Minibinder design against a Nocardiopsaceae STAS domain-containing protein

The target is a STAS domain-containing protein from Nocardiopsaceae.

Target sequence: MKQPTQIVAKVDYIGRGAVVTVPQSIEPWHTRCLREQLLWLLNERIEHLVIDFTPTLSCSSEMREVLERVHTRTQARGIGLSLVLSAESPAAKALEQTGLPRLLRTYADRAEAEGRLQESAAPPESAGSAVPTPRGGGPVARAS

Starting minibinder sequence: SDKEEFERAFKEQEKEIKKYSKEEIAGLIVIVESDIRSLKKSPGFKKDPRRQLRLGYLKRILQKLRRLSQ

Here is the predicted structure of the unmutated complex.
């Protein structure tokens, strides 16, 4: 069989998260493989998973069940789940009836999702301070 | 421990792989090969002991899948 590489979802690790890009078309048996791939990935120590449907033109009915199973697993593991899904895409129409695009953080643009994940990986120097420090009323620490 | 976790995961997955069709096995081989490449490119991969264990786990799964595809 020479076609499986055209159905491979690609995983990209970005910051403390991962983006999985769903391929252009998914036959039913490919959906089962994608299910296993996603569940394997959720054993990783990531804080956020983004599933990117940007290239996806068609989804099998099984894809709804896969997304629901993944959503349940992410909730059980404390992993954030978001989608990249353009409102104009055929995938958006296919997934609309699941309710998941309304329930989950949804980005229209892959770059926006990547930017969000990059922010979690490398905070600017001390930007993670819990309180504003310029007033001088905080703990003993001064800004520096 | 993480090592025990991955050993347990491998044994569980080994049982499930036997249930898959030839087409599913072929698809999973391609998927696991792709995931290994992505994992090796991940930020901090060389410094992350858990991701090293995950790499080993994926390689064992791949070996099993290849045997079943024969």
């Amino acid at each position: 069989m020479k076609q499986p590489t055209q159905i491979v979802a690609k995983v990209d690790y970005i910051g403390r998260g991962a983006v999985v890009t769903v391929p252009q078309s998914i036959e039913p048996w490919h959906t089962r493989c994608l299910r296993e791939q996603l569940l394997w990935l959720l054993n990783e120590r990531i804080e956020h998973l983004v599933i990117d449907f940007t290239p996806t033109l068609s989804c099998s009915s099984e894809m709804r069940e896969v997304l629901e199973r993944v959503h349940t697993r992410t909730q059980a593991r404390g992993i954030g789940l978001s989608l990249v899904l353009s409102a104009e895409s055929p995938a958006a129409k296919a997934l609309e009836q699941t309710g998941l695009p309304r329930l989950l953080r949804t980005y229209a643009d892959r770059a926006e999702a990547e930017g969000r994940l990059q922010e979690s990986a490398a905070p600017p120097e001390s930007a993670g301070s819990a309180v504003p420090t310029p007033r001088g009323g905080g703990p003993v620490a001064r800004a520096s | 421990s993480d090592k025990e976790e991955f050993e347990r995961a491998f044994k569980e997955q080994e049982k499930e792989i036997k249930k898959y069709s030839k087409e599913e096995i072929a698809g999973l081989i391609v998927i696991v090969e792709s995931d290994i490449r992505s994992l090796k490119k991940s930020p901090g991969f060389k410094k992350d002991p858990r991701r090293q264990l995950r790499l080993g786990y994926l390689k064992r799964i791949l070996q099993k899948l290849r045997r079943l595809s024969q």

Every structure and binding outcome described here comes from computation, not from experiment.

The first variant puts isoleucine in place of Arg54, in the binder's third helix. Predicted binding is reduced. The arginine hydrogen-bonds to the backbone of target Trp40 and rests against target Glu44, whereas the variant cannot be placed reliably on the target. Isoleucine has no side-chain hydrogen-bond donor, so the loss of that bond is a plausible cause. The starting design remains the template, the best design so far and the basis for the next substitution.

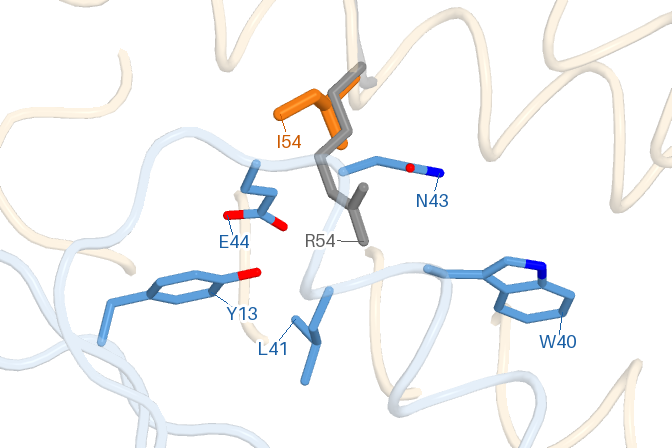
Isoleucine (orange) in place of binder Arg54 (gray), with target Tyr13, Trp40, Leu41, Asn43 and Glu44 in blue. These views use one predicted model apiece and draw its polar contacts as dashes; the text follows the consensus of the predictions, so the two can differ.

With glutamate in place of Val30, in the second helix, predicted binding is essentially unchanged. The valine lies against target Thr5 and Val8, while the glutamate only grazes target Ile7. Giving up this small hydrophobic contact appears to cost little, and the template keeps valine.

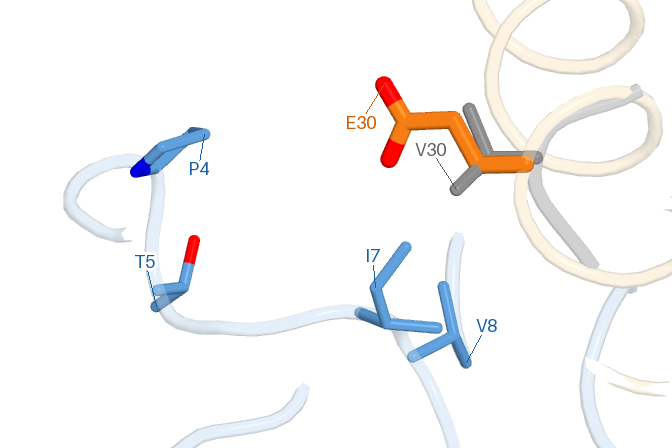
Glutamate in place of binder Val30, near target Thr5, Ile7 and Val8.

Aspartate in place of Glu23, also in the second helix, leaves predicted binding about the same. The substitution shortens the side chain but preserves its charge, and either residue just brushes target Trp29. Elsewhere, binder Arg50 is no longer close to the like-charged target Arg77, with no evident benefit. Glu23 stays.

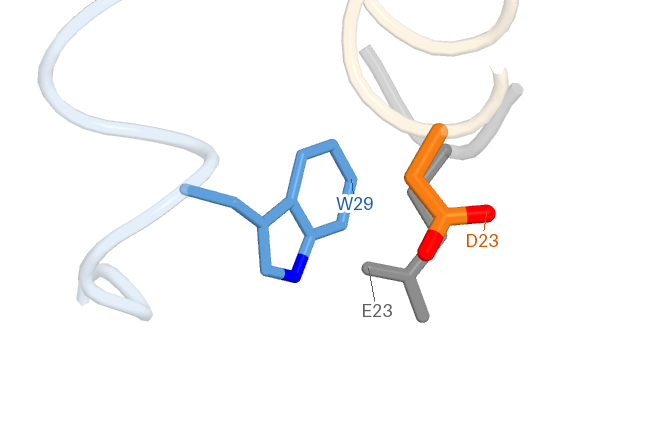
Aspartate in place of binder Glu23, beside target Trp29.

Next comes glutamate in place of Ser34, further along the same helix, and predicted binding is reduced. The serine makes only marginal contact with target Val8, yet the variant has no dependable bound arrangement. That faint contact does not explain the result, although a longer, charged side chain may be hard to accommodate here. The serine is retained.

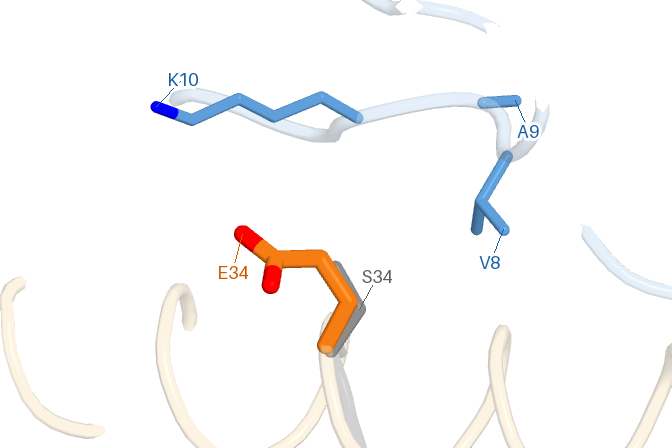
Glutamate in place of binder Ser34, near target Val8, Ala9 and Lys10.

Tyrosine in place of Pro43, in the loop after the binder's second helix, reduces predicted binding. The proline sits against the ring of target Tyr13, but the tyrosine finds no consistent partner on the target. Proline also restricts backbone motion, so the substitution may loosen the loop as well as remove a contact. The template keeps proline.

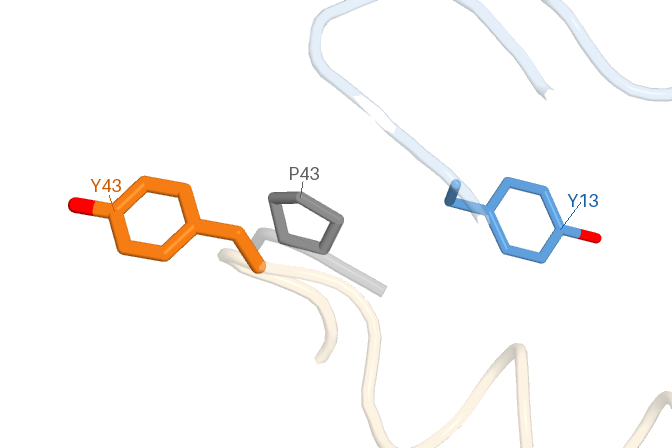
Tyrosine in place of binder Pro43, beside target Tyr13.

A variant with lysine in place of Arg50, in the third helix, shows greatly reduced predicted binding. The arginine donates a hydrogen bond to the backbone of target Asn43 and lies along target Arg45, despite the positive charges of both Arg45 and target Arg77 nearby. With lysine, the binder's position on the target becomes uncertain. Charge is conserved, which suggests that the reach and hydrogen-bonding geometry of arginine's guanidinium group are what matter. Arg50 stays.

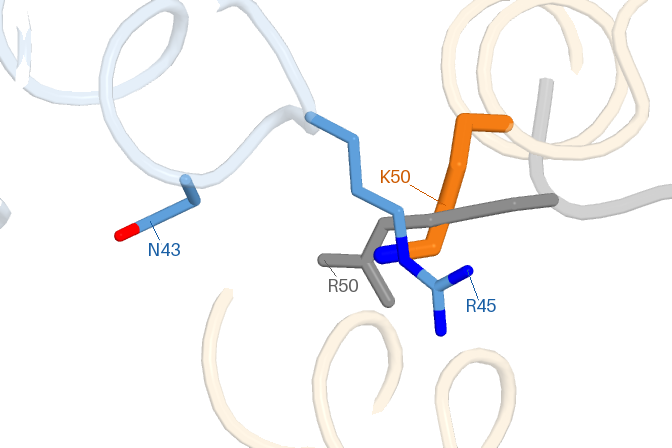
Lysine in place of binder Arg50, with target Asn43 and Arg45.

For lysine in place of Leu39, in the second helix, predicted binding is sharply reduced. The leucine provides a nonpolar surface for target Tyr13, and the lysine variant yields no trustworthy complex. A charged group is probably costly in a partly buried spot that suits leucine, so the template is left as it is.

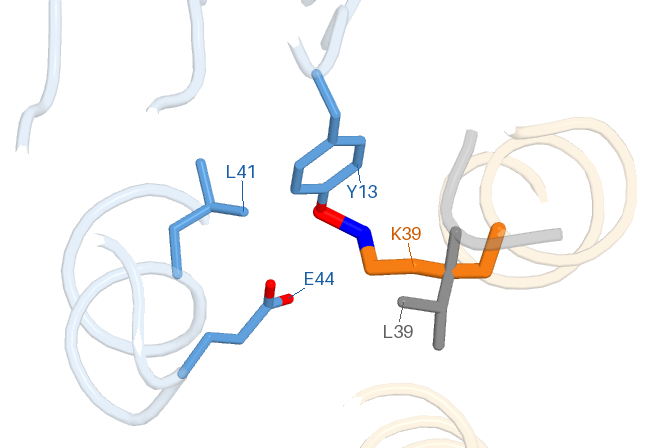
Lysine in place of binder Leu39, near target Tyr13, Leu41 and Glu44.

With glutamate in place of Ala9, in the first helix, predicted binding is improved. The alanine has no persistent contact with the target, and the glutamate reaches just far enough to brush target Asn43. So light a touch hardly explains the gain, though a negative charge may suit a region that includes target Arg45 and Arg77. This variant becomes the template.

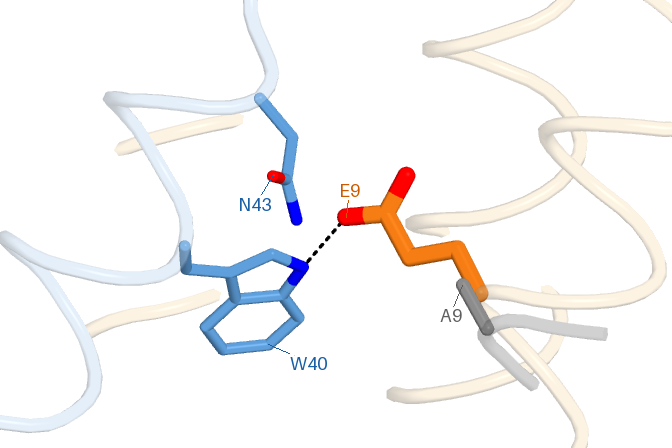
Glutamate in place of binder Ala9, near target Trp40 and Asn43.

Glutamate in place of Ser38, in the second helix, greatly reduces predicted binding. The serine nestles against target Val11, on a strand, and hydrogen-bonds to its backbone. The variant has no reliable placement. A short hydroxyl-bearing side chain seems to fit this close approach, which a long carboxylate-bearing one would struggle to reproduce. Serine is kept.

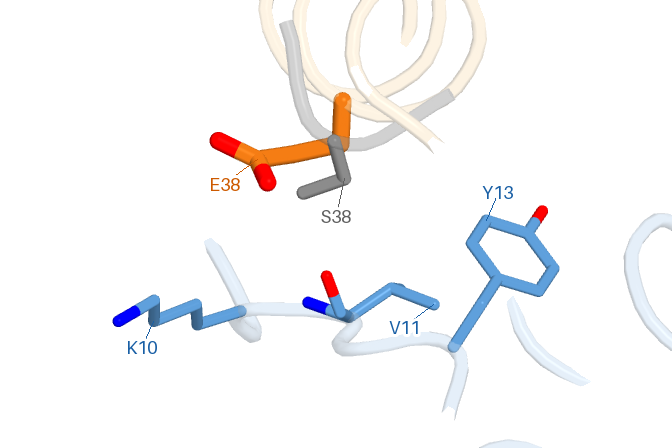
Glutamate in place of binder Ser38, with target Lys10, Val11 and Tyr13.

When the same helix carries glutamate in place of Asp35, predicted binding is strongly reduced. The aspartate rests against target Gln37 and hydrogen-bonds to it, whereas the longer glutamate bonds to target Tyr13 instead. Other contacts appear, including a hydrogen bond from binder Arg54 to Tyr13, but binder Ser38 no longer packs against target Val11, and binder Leu39 and Pro43 leave Tyr13. One extra methylene apparently disturbs the fit along this strand. Asp35 stays.

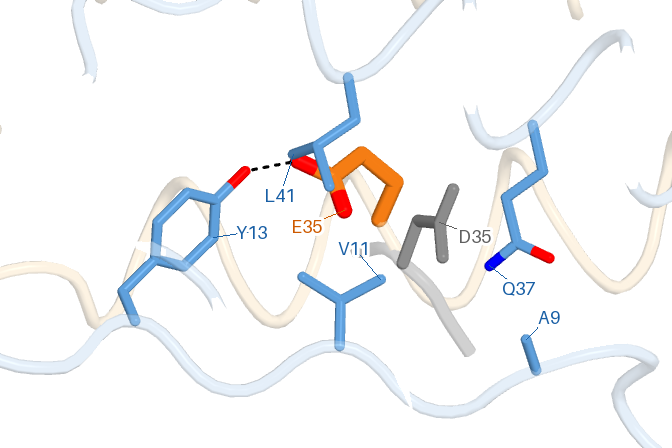
Glutamate in place of binder Asp35, with target Val11, Tyr13 and Gln37.

Returning to the second helix with valine in place of Ser38 gives reduced predicted binding. Valine contacts target Val11 and Tyr13 but cannot make the serine's hydrogen bond to the Val11 backbone. Binder Leu39 and Pro43 also lose touch with Tyr13, and gains elsewhere, such as binder Leu28 meeting target Glu36, do not compensate. Together with the glutamate result, this points to serine's small size and hydroxyl as useful features, and the template retains it.

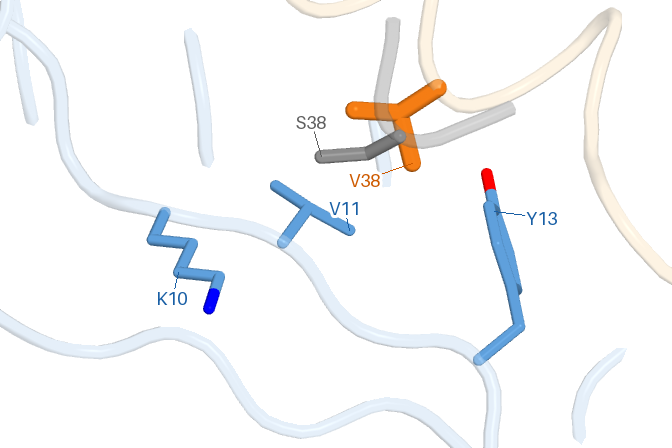
Valine in place of binder Ser38, with target Lys10, Val11 and Tyr13.

Isoleucine in place of Arg54 is now tried on the template containing Glu9, and predicted binding is greatly improved. In this template the arginine forms a salt bridge with target Glu44 but lacks its earlier hydrogen bond to the target Trp40 backbone. Isoleucine fits against target Asn43 and Glu44, while binder Phe6 gains contact with Asn43 and binder Tyr57 with Trp40. Binder Pro43 loses its contact with target Tyr13.

A compact hydrophobic side chain may let the first and third helices settle more closely on the target. The same substitution reduced predicted binding when the binder had Ala9, so its value depends on context, perhaps because the arginine now has less to lose. This variant becomes the template.

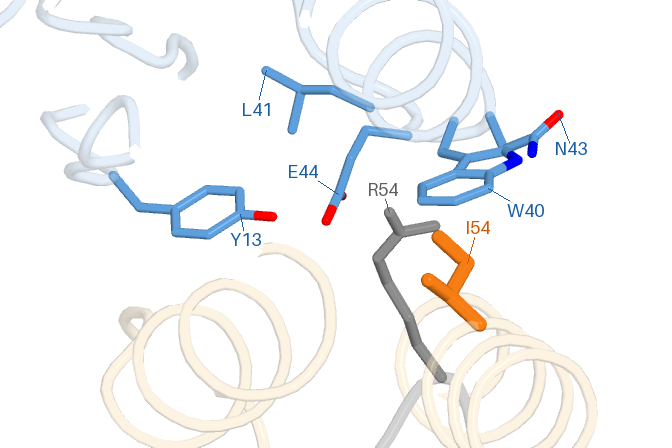
Isoleucine in place of binder Arg54, with target Trp40, Asn43 and Glu44.

With arginine in place of Glu9, in the first helix, predicted binding is markedly reduced. The glutamate only skims target Asn43 and Arg77. The arginine lies against Asn43 and hydrogen-bonds to it, but brings a positive charge close to Arg77. Binder Leu58 gains contact with target Trp40, while binder Leu28 loses it and binder Ser38 no longer packs against target Val11. Since glutamate also outperformed alanine, charge probably matters more here than direct contact. Glu9 stays.

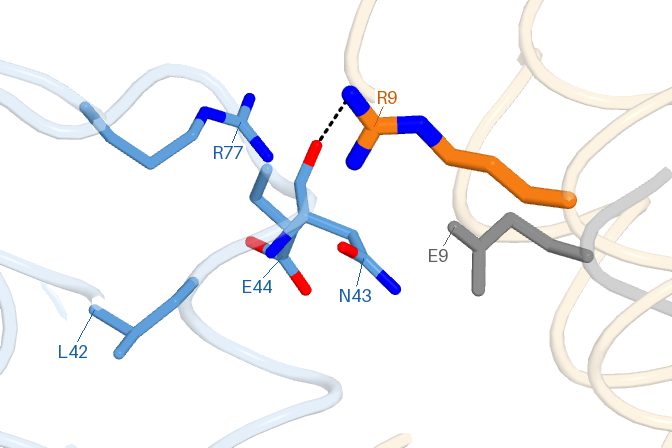
Arginine in place of binder Glu9, with target Asn43 and Arg77.

Serine in place of Arg50, in the third helix, leaves predicted binding much reduced. Serine still touches target Arg45 and avoids the crowding of positive charges, but the hydrogen bond to the target Asn43 backbone is gone. Binder Arg51 also stops packing against target Glu44, and binder Tyr57 leaves target Trp40, although binder Gln13 and Leu58 gain interactions with that tryptophan. As with lysine, the arginine seems to supply an anchor that its replacement cannot, and it is retained.

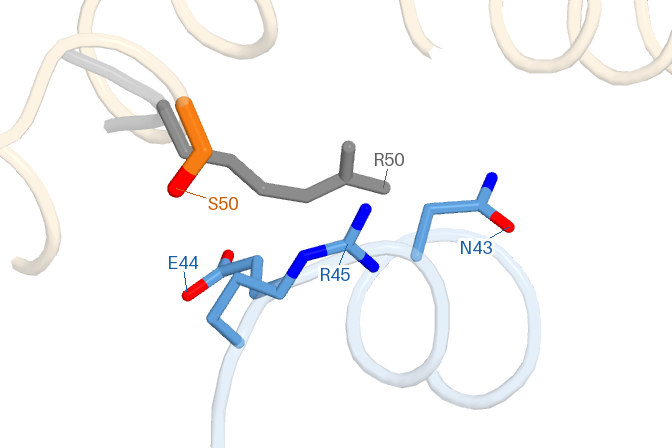
Serine in place of binder Arg50, with target Asn43, Glu44 and Arg45.

The next variant has phenylalanine in place of Gly27, in the second helix. Its predicted binding is greatly reduced. Glycine scarcely reaches target Ile7, whereas the ring contacts target Ile7, Val8, Trp29, His30 and Cys33. Binder Gln13 gains a hydrogen bond to target Trp40, but binder Arg51 loses both its packing and its salt bridge with target Glu44. The bulky ring may act as a wedge, shifting the binder at the expense of distant interactions. Glycine stays.

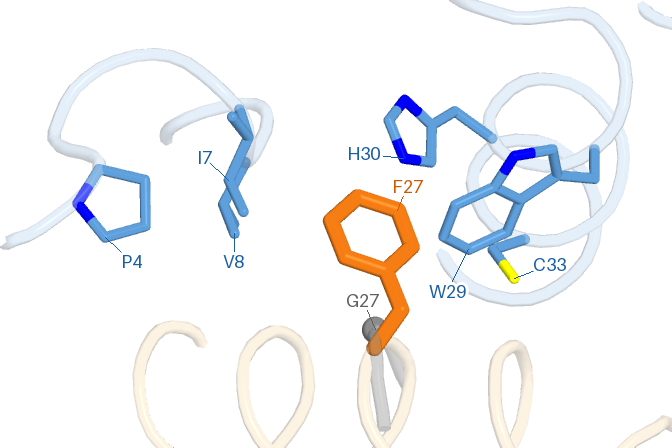
Phenylalanine in place of binder Gly27, among target Ile7, Val8, Trp29, His30 and Cys33.

With serine in place of Tyr20, in the loop between the first two helices, predicted binding is steeply reduced. The tyrosine lies across target Arg32 and Glu36 and hydrogen-bonds to target Arg35 and Glu36, while serine only grazes Arg32. Binder Glu16 picks up a salt bridge and a backbone hydrogen bond with Arg32, but also approaches the like-charged Glu36. Serine offers a hydroxyl but probably lacks the reach and surface to use it here. The template keeps tyrosine.

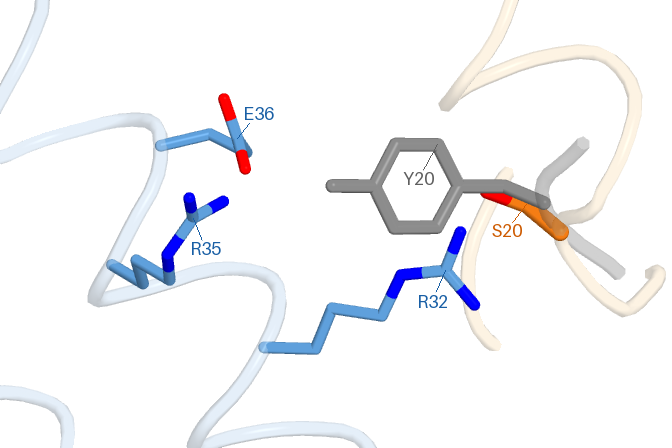
Serine in place of binder Tyr20, with target Arg32, Arg35 and Glu36.

Phenylalanine in place of Tyr57, in the third helix, improves predicted binding. Both rings lie against target Trp40, so the substitution preserves the aromatic contact and removes only a hydroxyl. Binder Gln13 exchanges its hydrogen bond to target Glu36 for one to Trp40, and binder Glu24 settles against target Arg32. A wholly nonpolar ring may sit more comfortably beside the tryptophan, though the neighboring adjustments could also contribute. This variant becomes the template.

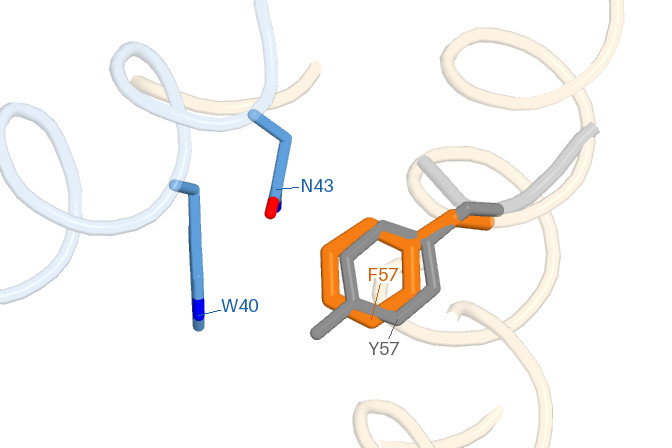
Phenylalanine in place of binder Tyr57, with target Trp40 and Asn43.

For tryptophan in place of Tyr20, in the first loop, predicted binding is greatly reduced. The larger ring touches target Arg32, Cys33 and Glu36 but does not reproduce the tyrosine's hydrogen bond to Glu36. Binder Gln13 also loses its bond to target Trp40, and binder Glu24 its contact with Cys33. Serine and tryptophan together suggest that this site favors a hydroxyl held at the distance tyrosine provides. Tyr20 stays.

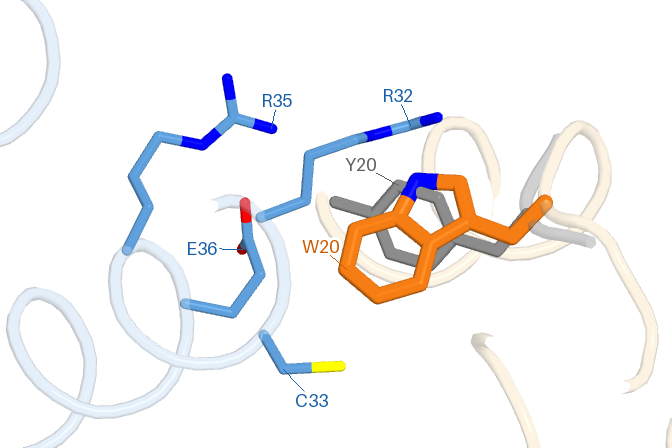
Tryptophan in place of binder Tyr20, with target Arg32, Cys33, Arg35 and Glu36.

Aspartate in place of Arg50, in the third helix, sharply reduces predicted binding. It turns the like-charge pairing with target Arg45 into a salt bridge, and binder Glu9 gains a salt bridge with target Arg73. However, the hydrogen bond to the target Asn43 backbone disappears, and binder Arg51 loses its packing and salt bridge with target Glu44. Across lysine, serine and aspartate, the likeliest reading is that arginine's backbone hydrogen bond outweighs the nearby repulsion. The template keeps Arg50.

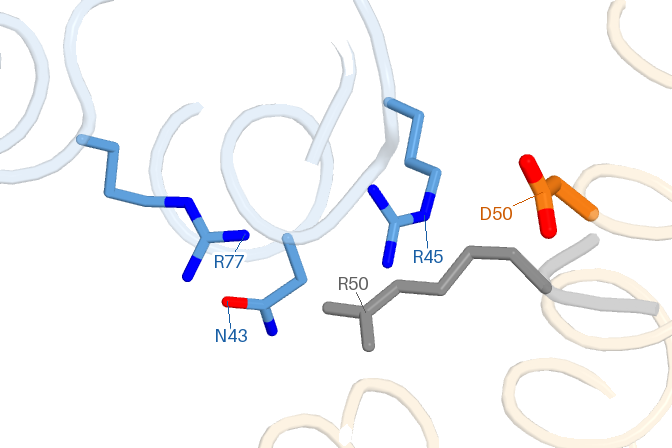
Aspartate in place of binder Arg50, with target Asn43, Arg45 and Arg77.

The best design carries glutamate in place of Ala9, isoleucine in place of Arg54 and phenylalanine in place of Tyr57. Its predicted binding is greatly improved over the starting design, and its interface is modelled with confidence.

Final minibinder sequence: SDKEEFEREFKEQEKEIKKYSKEEIAGLIVIVESDIRSLKKSPGFKKDPRRQLILGFLKRILQKLRRLSQ

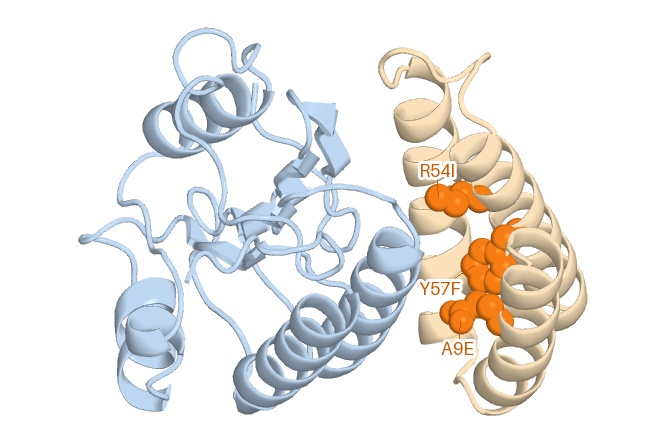
The whole final complex, with the target pale blue, the binder pale orange and the side chains that differ from the start as orange spheres.

The predictions favor a binder that surrounds target Trp40 with nonpolar side chains, here Leu28, Val32, Phe57 and Ile61, alongside a hydrogen bond from binder Gln13. Of those positions only 57 is varied, and phenylalanine does better there than tyrosine. Beside target Asn43 and Glu44, isoleucine is favored at binder position 54 when glutamate occupies position 9, near target Arg77.

The favored polar side chains have particular lengths and shapes: binder Tyr20 for target Glu36, binder Asp35 for target Gln37, binder Ser38 for the target Val11 backbone and binder Arg50 for the target Asn43 backbone. Binder Arg51 pairs with target Glu44, a salt bridge lost in some of the poorest variants. Binder positions 23 and 30 tolerate the acidic replacements tried.

The predictions argue against a large ring at binder position 27 or 43, glutamate at 34, and positive charge at 9 or 39. They also discourage trading an existing hydrogen bond for a bigger ring or a better charge match, since the extra contacts in those variants come with reduced predicted binding.